# Side-chain swaps in a nanobody against a Pricia single-stranded DNA-binding protein

The surface this nanobody covered was made mostly of β-strands, with a little adjoining loop, and mixed hydrophobic side chains with acidic and basic ones. It belongs to a single-stranded DNA-binding protein from Pricia, and the sequence may be just one domain of it.

Target: MNAIKNRVQLIGNLGQDPEIVTLESGSKLARFSLATSDYYKNVKGEKVEDTQWHNIVAWGKTAEIVESYLTKGKQVAVEGKLIHRSYENTEGEKKYTTEIRCNELLMLGK

Starting nanobody: EVQLVESGGGVVQPGGSLRLSCVASRITVSDQAMAWYRQTPGNQRDWLATIFRDGATYYADSVKGRFTVSRDNAKNTVYLQMNSLRPEDTALYYCRDGKYGYWGQGTLVTVSS

Here is the predicted structure of the unmutated complex.
Amino acid sequence: MNAIKNRVQLIGNLGQDPEIVTLESGSKLARFSLATSDYYKNVKGEKVEDTQWHNIVAWGKTAEIVESYLTKGKQVAVEGKLIHRSYENTEGEKKYTTEIRCNELLMLGK
Amino acid sequence: EVQLVESGGGVVQPGGSLRLSCVASRITVSDQAMAWYRQTPGNQRDWLATIFRDGATYYADSVKGRFTVSRDNAKNTVYLQMNSLRPEDTALYYCRDGKYGYWGQGTLVTVSS
Repeated sequence: MNAIKNRVQLIGNLGQDPEIVTLESGSKLARFSLATSDYYKNVKGEKVEDTQWHNIVAWGKTAEIVESYLTKGKQVAVEGKLIHRSYENTEGEKKYTTEIRCNELLMLGK
Repeated sequence: EVQLVESGGGVVQPGGSLRLSCVASRITVSDQAMAWYRQTPGNQRDWLATIFRDGATYYADSVKGRFTVSRDNAKNTVYLQMNSLRPEDTALYYCRDGKYGYWGQGTLVTVSS
């Protein structure tokens, strides 16, 4: 299989404790935000931190790992795929979200 | 202690609509996931829909396209808009918070001719 068609790899830190939902048959759905930081120089030559936030979603066994081990601030490596979704709010407005469906998770350091 | 109070259930014909409300106390609905479940006699509670703190929503396949979860943060209330109701939607409907796992008392929806 061509694994590079839609593959995302990130290393970062959780911004908040994960949100966990129990589904049918006890299966889990987990969602958390992951911060990745990079640095660049602005036009004045000053170092600027660029932090990007990523929405991570995990299902099933991966979600159980998230529930058991991940808390705010933990550093993790995530491998998964990029998903663009839409949904409608109560007012009928179409909303868009970009998320990463986590396939593999590796806890790092702290 | 956290309290979740569901309301808005009732008797409705197939194809009809209802809007359920879940008013929360001592928990802020926008600070964690909030979810709706339903239960028929003799069965476990089935997950239906979740709204996460950032507003992203997810639905069980059985209700996708017919039910919409939302919230009103000013009223500290979560809603479930149920459209195109079917007899199999007859159940006791519960909301649940995603942080502590409290349940409401439930509100009964009956779909029958």

The structures and effects on binding below were all computed, so treat them as plausible estimates that no experiment has checked. A script chose the swaps, always in the nanobody, and each design was compared with the parent, meaning the best design up to that point. Numbering runs sequentially along each chain and follows no antibody scheme.

## 1. D54E

With D54E in CDR2, predicted binding was weaker, so the parent stayed. Aspartate had formed a salt bridge with target R31. Glutamate kept it and added a backbone hydrogen bond to target Y87, so the contacts don't explain the drop.

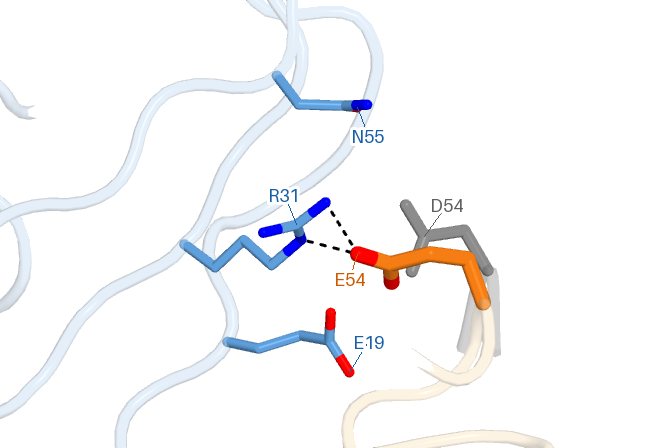
D54E near target E19, R31 and N55, with the old side chain gray, the new one orange and target residues blue. Here and below, any dashes link polar atoms that lie close in one sampled model; the text goes by what most predictions agree on, which may be fewer bonds.

## 2. T57L

T57L, also in CDR2, was expected to enhance affinity and became the parent. The backbone hydrogen bond to target R85 survived, and leucine now lay against target Y87, while framework T68 picked up target T90. A larger hydrophobic side chain probably made better use of that aromatic ring.

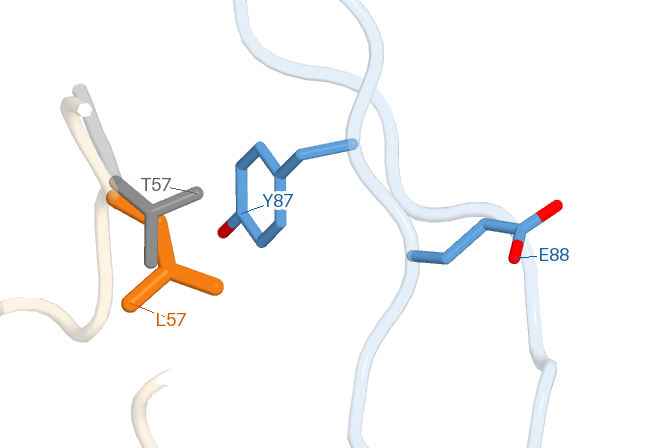
T57L beside target Y87 and E88.

## 3. F52R

The CDR2 swap F52R scored far below the parent. Phenylalanine had nestled among target E19, V21, L29 and R31, and with arginine the nanobody could not be placed reliably. Putting a positive charge on a hydrophobic patch next to another arginine was a likely cause.

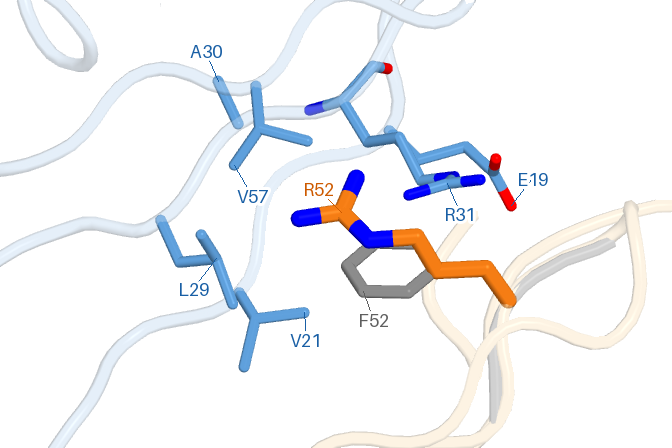
F52R laid onto the earlier design's pose, among target E19, V21, L29 and R31.

## 4. A56V and L57G

Together, A56V and L57G in CDR2 made predicted binding weaker. Valine rested against target R31, Y87 and T97, where alanine had only grazed the surface. Glycine kept the backbone bond to target R85 but gave up leucine's contact with Y87, and binder Y58 lost its hydrogen bond to target R31. Removing the leucine may have been costly, though the swaps were not separated.

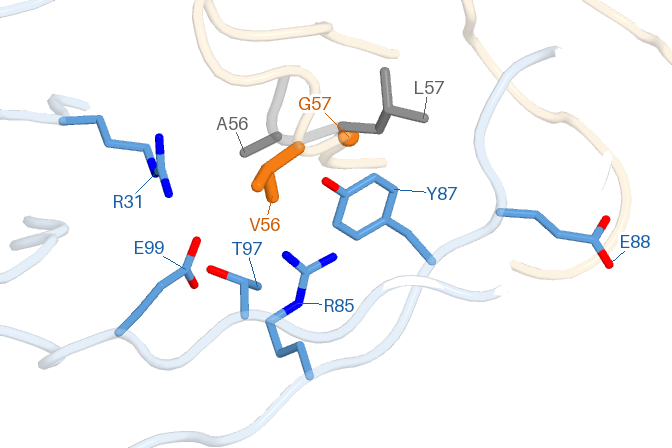
A56V and L57G with target R31, R85, Y87 and T97.

## 5. L57I and R96P

Pairing L57I with R96P in CDR3 left predicted binding about unchanged, and the parent was kept. Isoleucine reproduced leucine's contacts with target R85 and Y87, which suggested that either hydrophobic shape could serve. Proline gave up only a faint touch on target T22. New contacts from binder Y59 and T68 to the target's E88–N89 stretch brought no net gain.

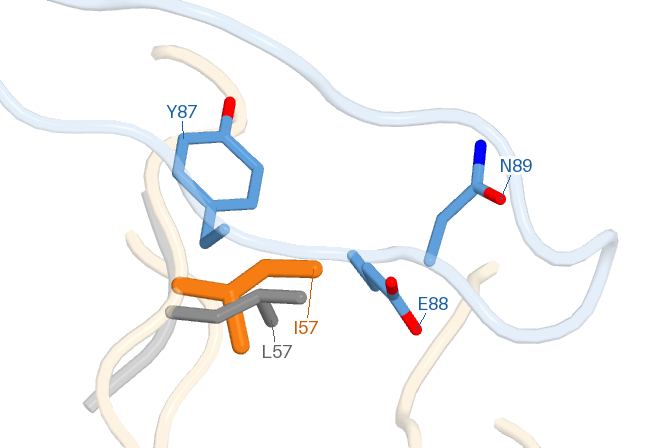
L57I next to target Y87, E88 and N89.

## 6. Y58E

Y58E in CDR2 was expected to reduce affinity. Tyrosine had lain across target L29, W59 and R85 while hydrogen bonding to R31 and E99. Glutamate still reached L29 and W59 and made a salt bridge with R85, but it lost those hydrogen bonds and sat close to the negative E99. The mixed charges there probably suited a neutral residue better.

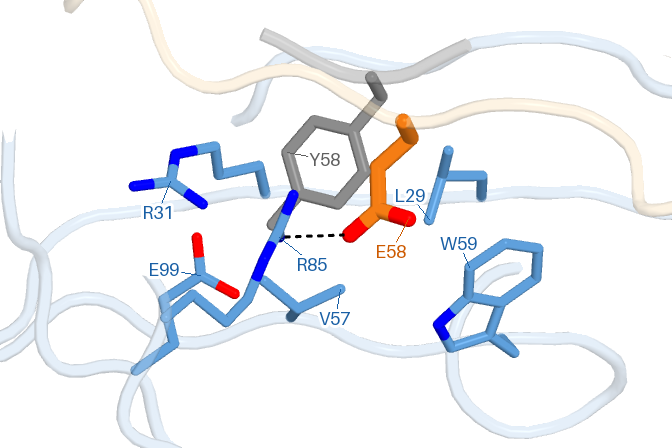
Y58E among target L29, R31, W59, R85 and E99.

## 7. T50I and Y58W

Predicted binding was far weaker with the CDR2 pair T50I and Y58W. Threonine had touched target V21, and tyrosine had covered the site around target L29 and W59. No credible complex emerged, so crowding by two larger side chains is only a guess.

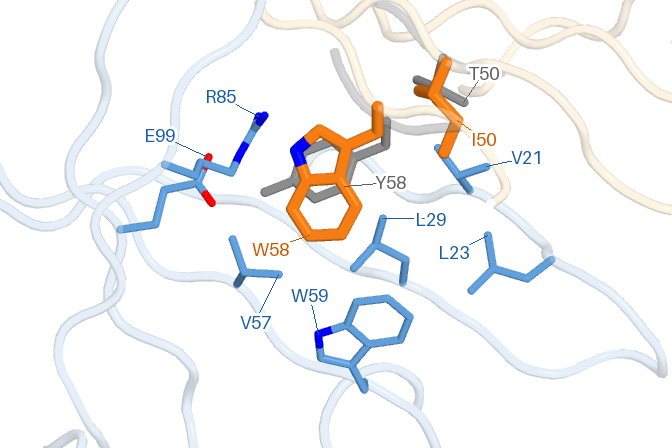
T50I and Y58W near target V21, L23, L29 and W59.

## 8. D54Q

D54Q scored far below the parent. A neutral amide could not replace aspartate's salt bridge with target R31, and the binding mode became uncertain. Alongside design 1, this suggested that both the charge and the short reach mattered.

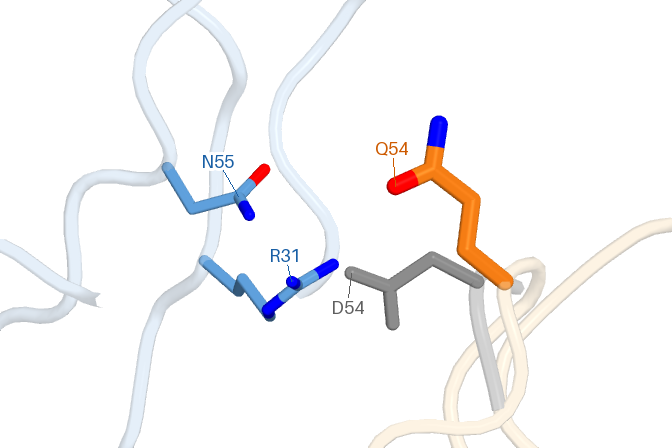
D54Q beside target R31 and N55.

## 9. F52Q and R53T

Combining F52Q and R53T in CDR2 was expected to reduce affinity sharply. Besides the ring over target V21 and L29, this removed an arginine that hydrogen bonded to target Q16 and the D17 backbone and formed a salt bridge with E19. The model found no convincing arrangement, and either loss could have been responsible.

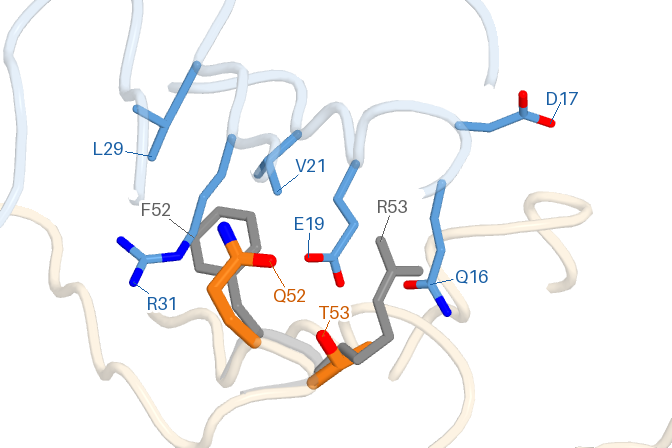
F52Q and R53T laid onto the earlier design's pose, by target Q16, D17, E19, V21 and L29.

## 10. A56L and Y58R

A56L with Y58R scored below the parent. Leucine reached target R31, Y87 and T97. Arginine made a salt bridge with target E99, but it lost contact with W59 and brought its charge close to R85. This mirrored design 6, with either charge meeting a like-charged neighbour, although the leucine's share is unknown.

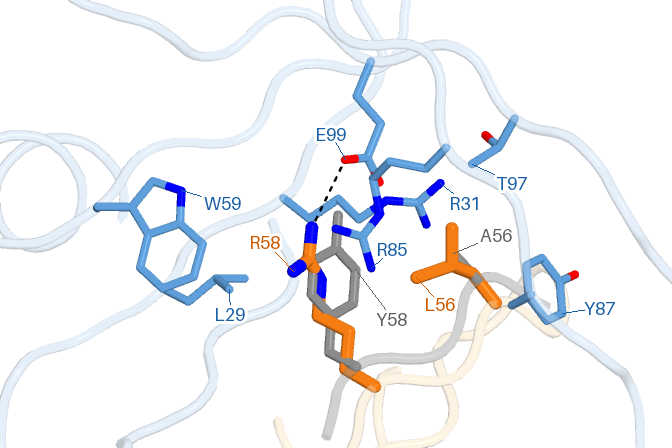
A56L and Y58R with target R31, W59, R85, Y87, T97 and E99.

## 11. D54N and Y58W

With D54N and Y58W, predicted binding was much weaker, and no dependable complex was obtained. Asparagine kept aspartate's size but lacked the charge to pair with target R31, while tryptophan removed the hydroxyl that had bonded to target E99. The result fitted a need for an acid at binder position 54 without isolating it.

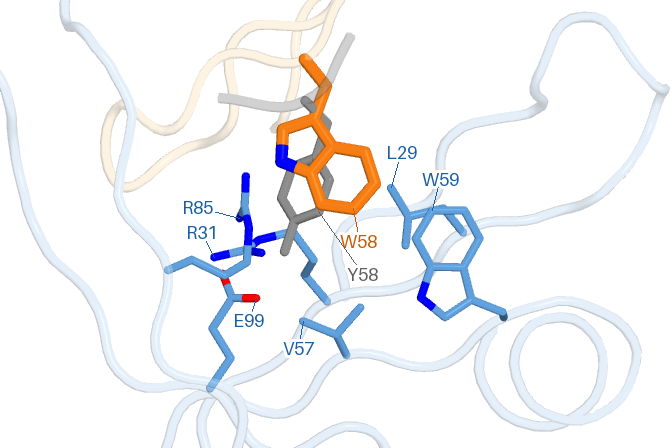
Y58W near target L29, R31, W59, R85 and E99.

## 12. A56V and G101D

A56V plus G101D in CDR3 was expected to enhance affinity greatly, and both were carried forward. Valine settled against target R31 and T97, this time with binder L57 intact and extending to target N89. Binder Y59 gained a hydrogen bond to the target E88 backbone, while binder Y58 lost its bond to target R31 but kept the one to E99.

Neither residue at binder position 101 made lasting contact. Better filling by valine is the visible explanation, but an indirect effect of the aspartate cannot be excluded.

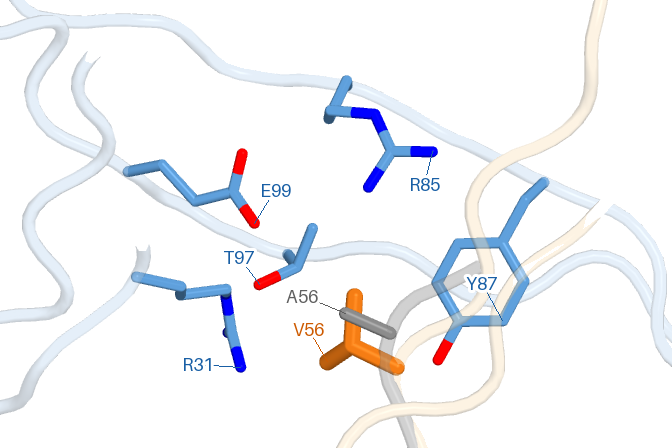
A56V among target R31, R85, Y87, T97 and E99.

## 13. Y58K

Y58K made predicted binding far weaker and left the nanobody without a trustworthy placement. Lysine might have paired with target E99, but it offered no ring to cover L29 and W59 and would presumably have been repelled by R85.

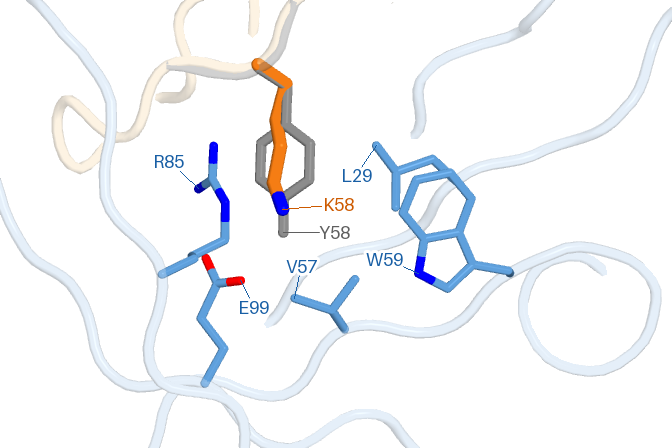
Y58K laid onto the earlier design's pose, near target L29, W59, R85 and E99.

## 14. Y58F

Y58F scored far below the parent. Phenylalanine kept the ring contacts and added target V57, but the hydrogen bond to target E99 vanished, as did one from the binder V69 backbone to target T90. The hydroxyl therefore seemed important, though its loss alone doesn't explain why this fared worse than glutamate had.

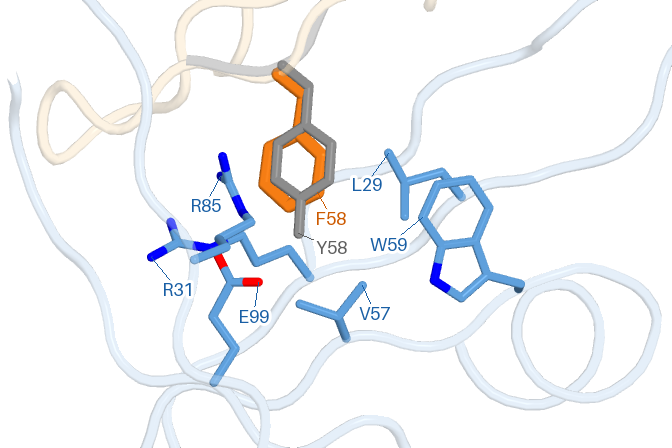
Y58F against target L29, V57, W59, R85 and E99.

## 15. Y59R

The CDR2 swap Y59R was expected to reduce affinity greatly. Binder Y59 had hydrogen bonded to the target E88 backbone, whereas arginine only brushed Y87 and E88. Binder L57 and T68 also lost touch with target N89, and T68 lost its hydrogen bond to target T90. Despite new hydrogen bonds nearby, this edge of the interface seemed to loosen.

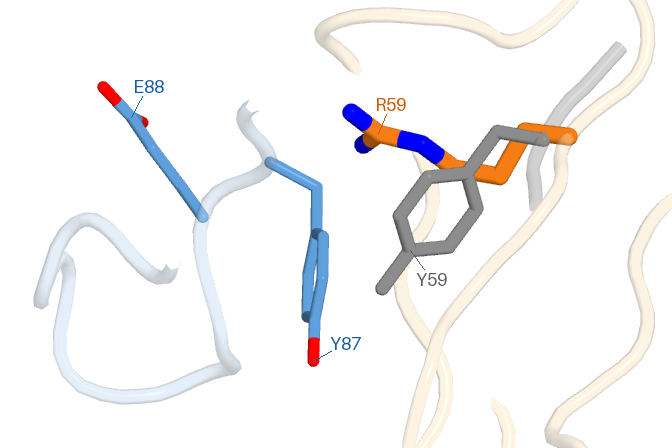
Y59R beside target Y87 and E88.

## 16. Q32Y and K99R

Predicted binding was stronger with Q32Y in CDR1 and K99R in CDR3, and this became the parent. Glutamine had scarcely reached target E19. Tyrosine lay against it and hydrogen bonded to the backbone of target P18 and I20. Binder position 99 made no lasting contact either way, so tyrosine was the likelier contributor, though it was not tested alone.

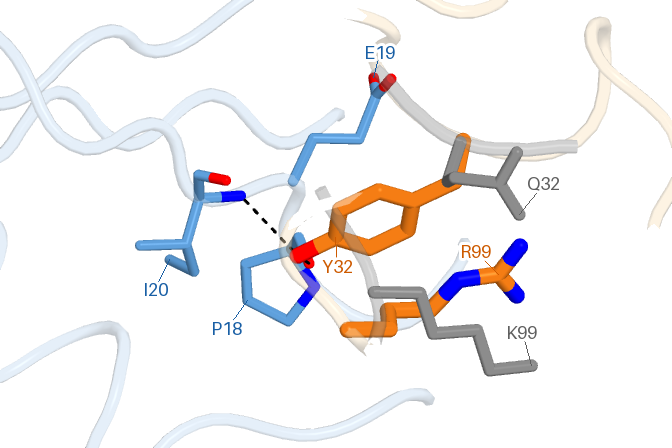
Q32Y and K99R, with target P18, E19 and I20.

## 17. Y58Q

Y58Q scored below the parent. Glutamine hydrogen bonded to target R85 but gave up tyrosine's contacts with L29, W59 and E99, and binder F52 also slipped off target L29. Being neutral and polar was apparently not enough without the ring.

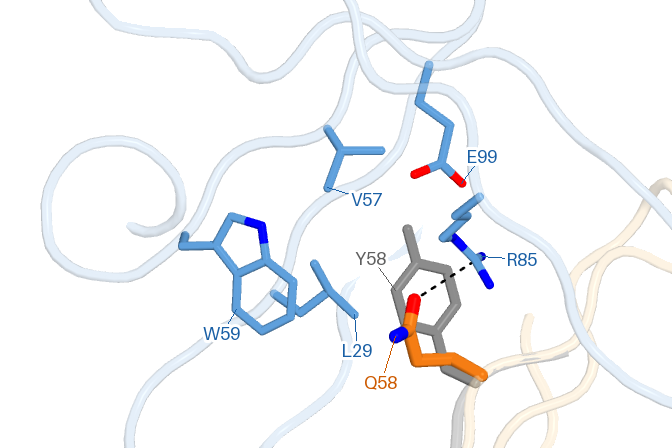
Y58Q among target L29, W59, R85 and E99.

## 18. D54E and V56Y

D54E with V56Y gave much weaker predicted binding. Glutamate kept the salt bridge to target R31, and tyrosine added target N55 to valine's contacts. However, binder Y32 lost its hold on target E19 and I20, and binder L57 left target N89. The extra bulk may have shifted the nanobody, but D54E had already been unfavorable alone, so the tyrosine's share is unclear.

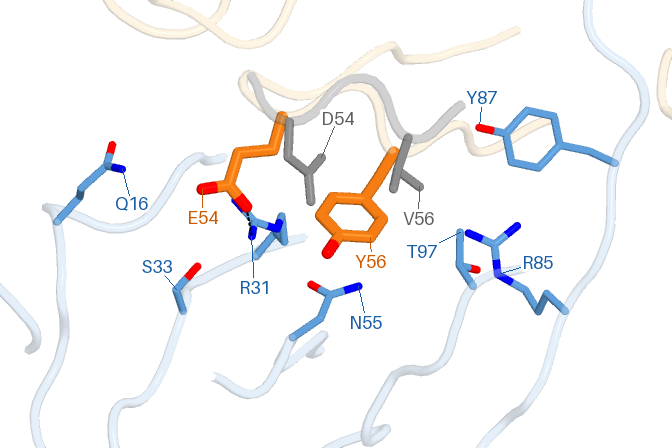
D54E and V56Y near target R31, N55 and T97.

## 19. Y58W

On its own, Y58W was expected to reduce affinity. Tryptophan covered target L29, V57, W59 and R85 but made no hydrogen bond to E99. Bonds from binder Y59 to target E88, and from binder T68 and V69 to target T90, also disappeared. A larger ring apparently could not stand in for tyrosine's fit and hydroxyl.

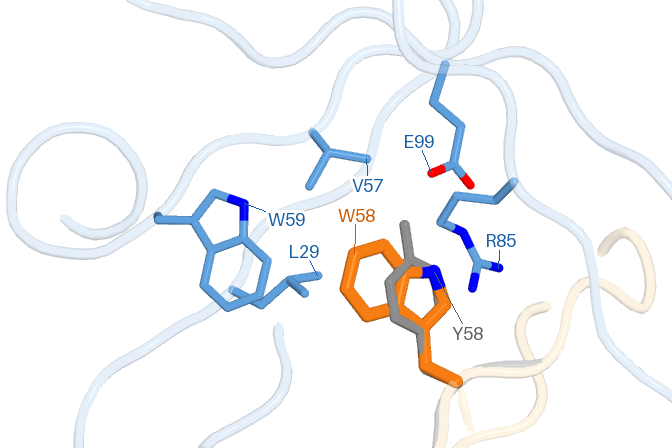
Y58W against target L29, V57, W59, R85 and E99.

## What the predictions favor on this target

The best design was design 16, carrying Q32Y, A56V, T57L, K99R and G101D. It scored far above the starting nanobody, and its interface was modelled with confidence.

Final nanobody: EVQLVESGGGVVQPGGSLRLSCVASRITVSDYAMAWYRQTPGNQRDWLATIFRDGVLYYADSVKGRFTVSRDNAKNTVYLQMNSLRPEDTALYYCRDGRYDYWGQGTLVTVSS

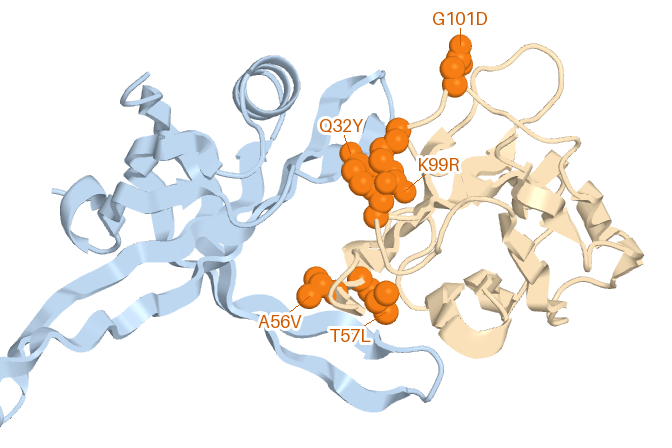
The whole final complex, with the target pale blue, the binder pale orange and side chains that differ from the start as orange spheres.

CDR2 carried most of the modelled interface, helped by CDR1 and the framework, while CDR3 made no steady contact. The predictions favored an aromatic F52 over target V21 and L29, and a short, acidic D54 facing target R31. Binder R53 paired with target E19, though it was never changed alone. Tyrosine at binder position 58 beat every replacement tried, probably because its ring covered target L29 and W59 while its hydroxyl reached E99.

Around that core, the predictions favored leucine or perhaps isoleucine at binder position 57 against target Y87, and tyrosine at 59 for the target E88 backbone. The best design also had a compact valine at 56 and a tyrosine at 32 bonding to the target backbone, each introduced with a CDR3 swap. The changes to avoid were charge at 52 or 58, arginine at 59, a longer or neutral side chain at 54, and trading tyrosine 58 even for another aromatic.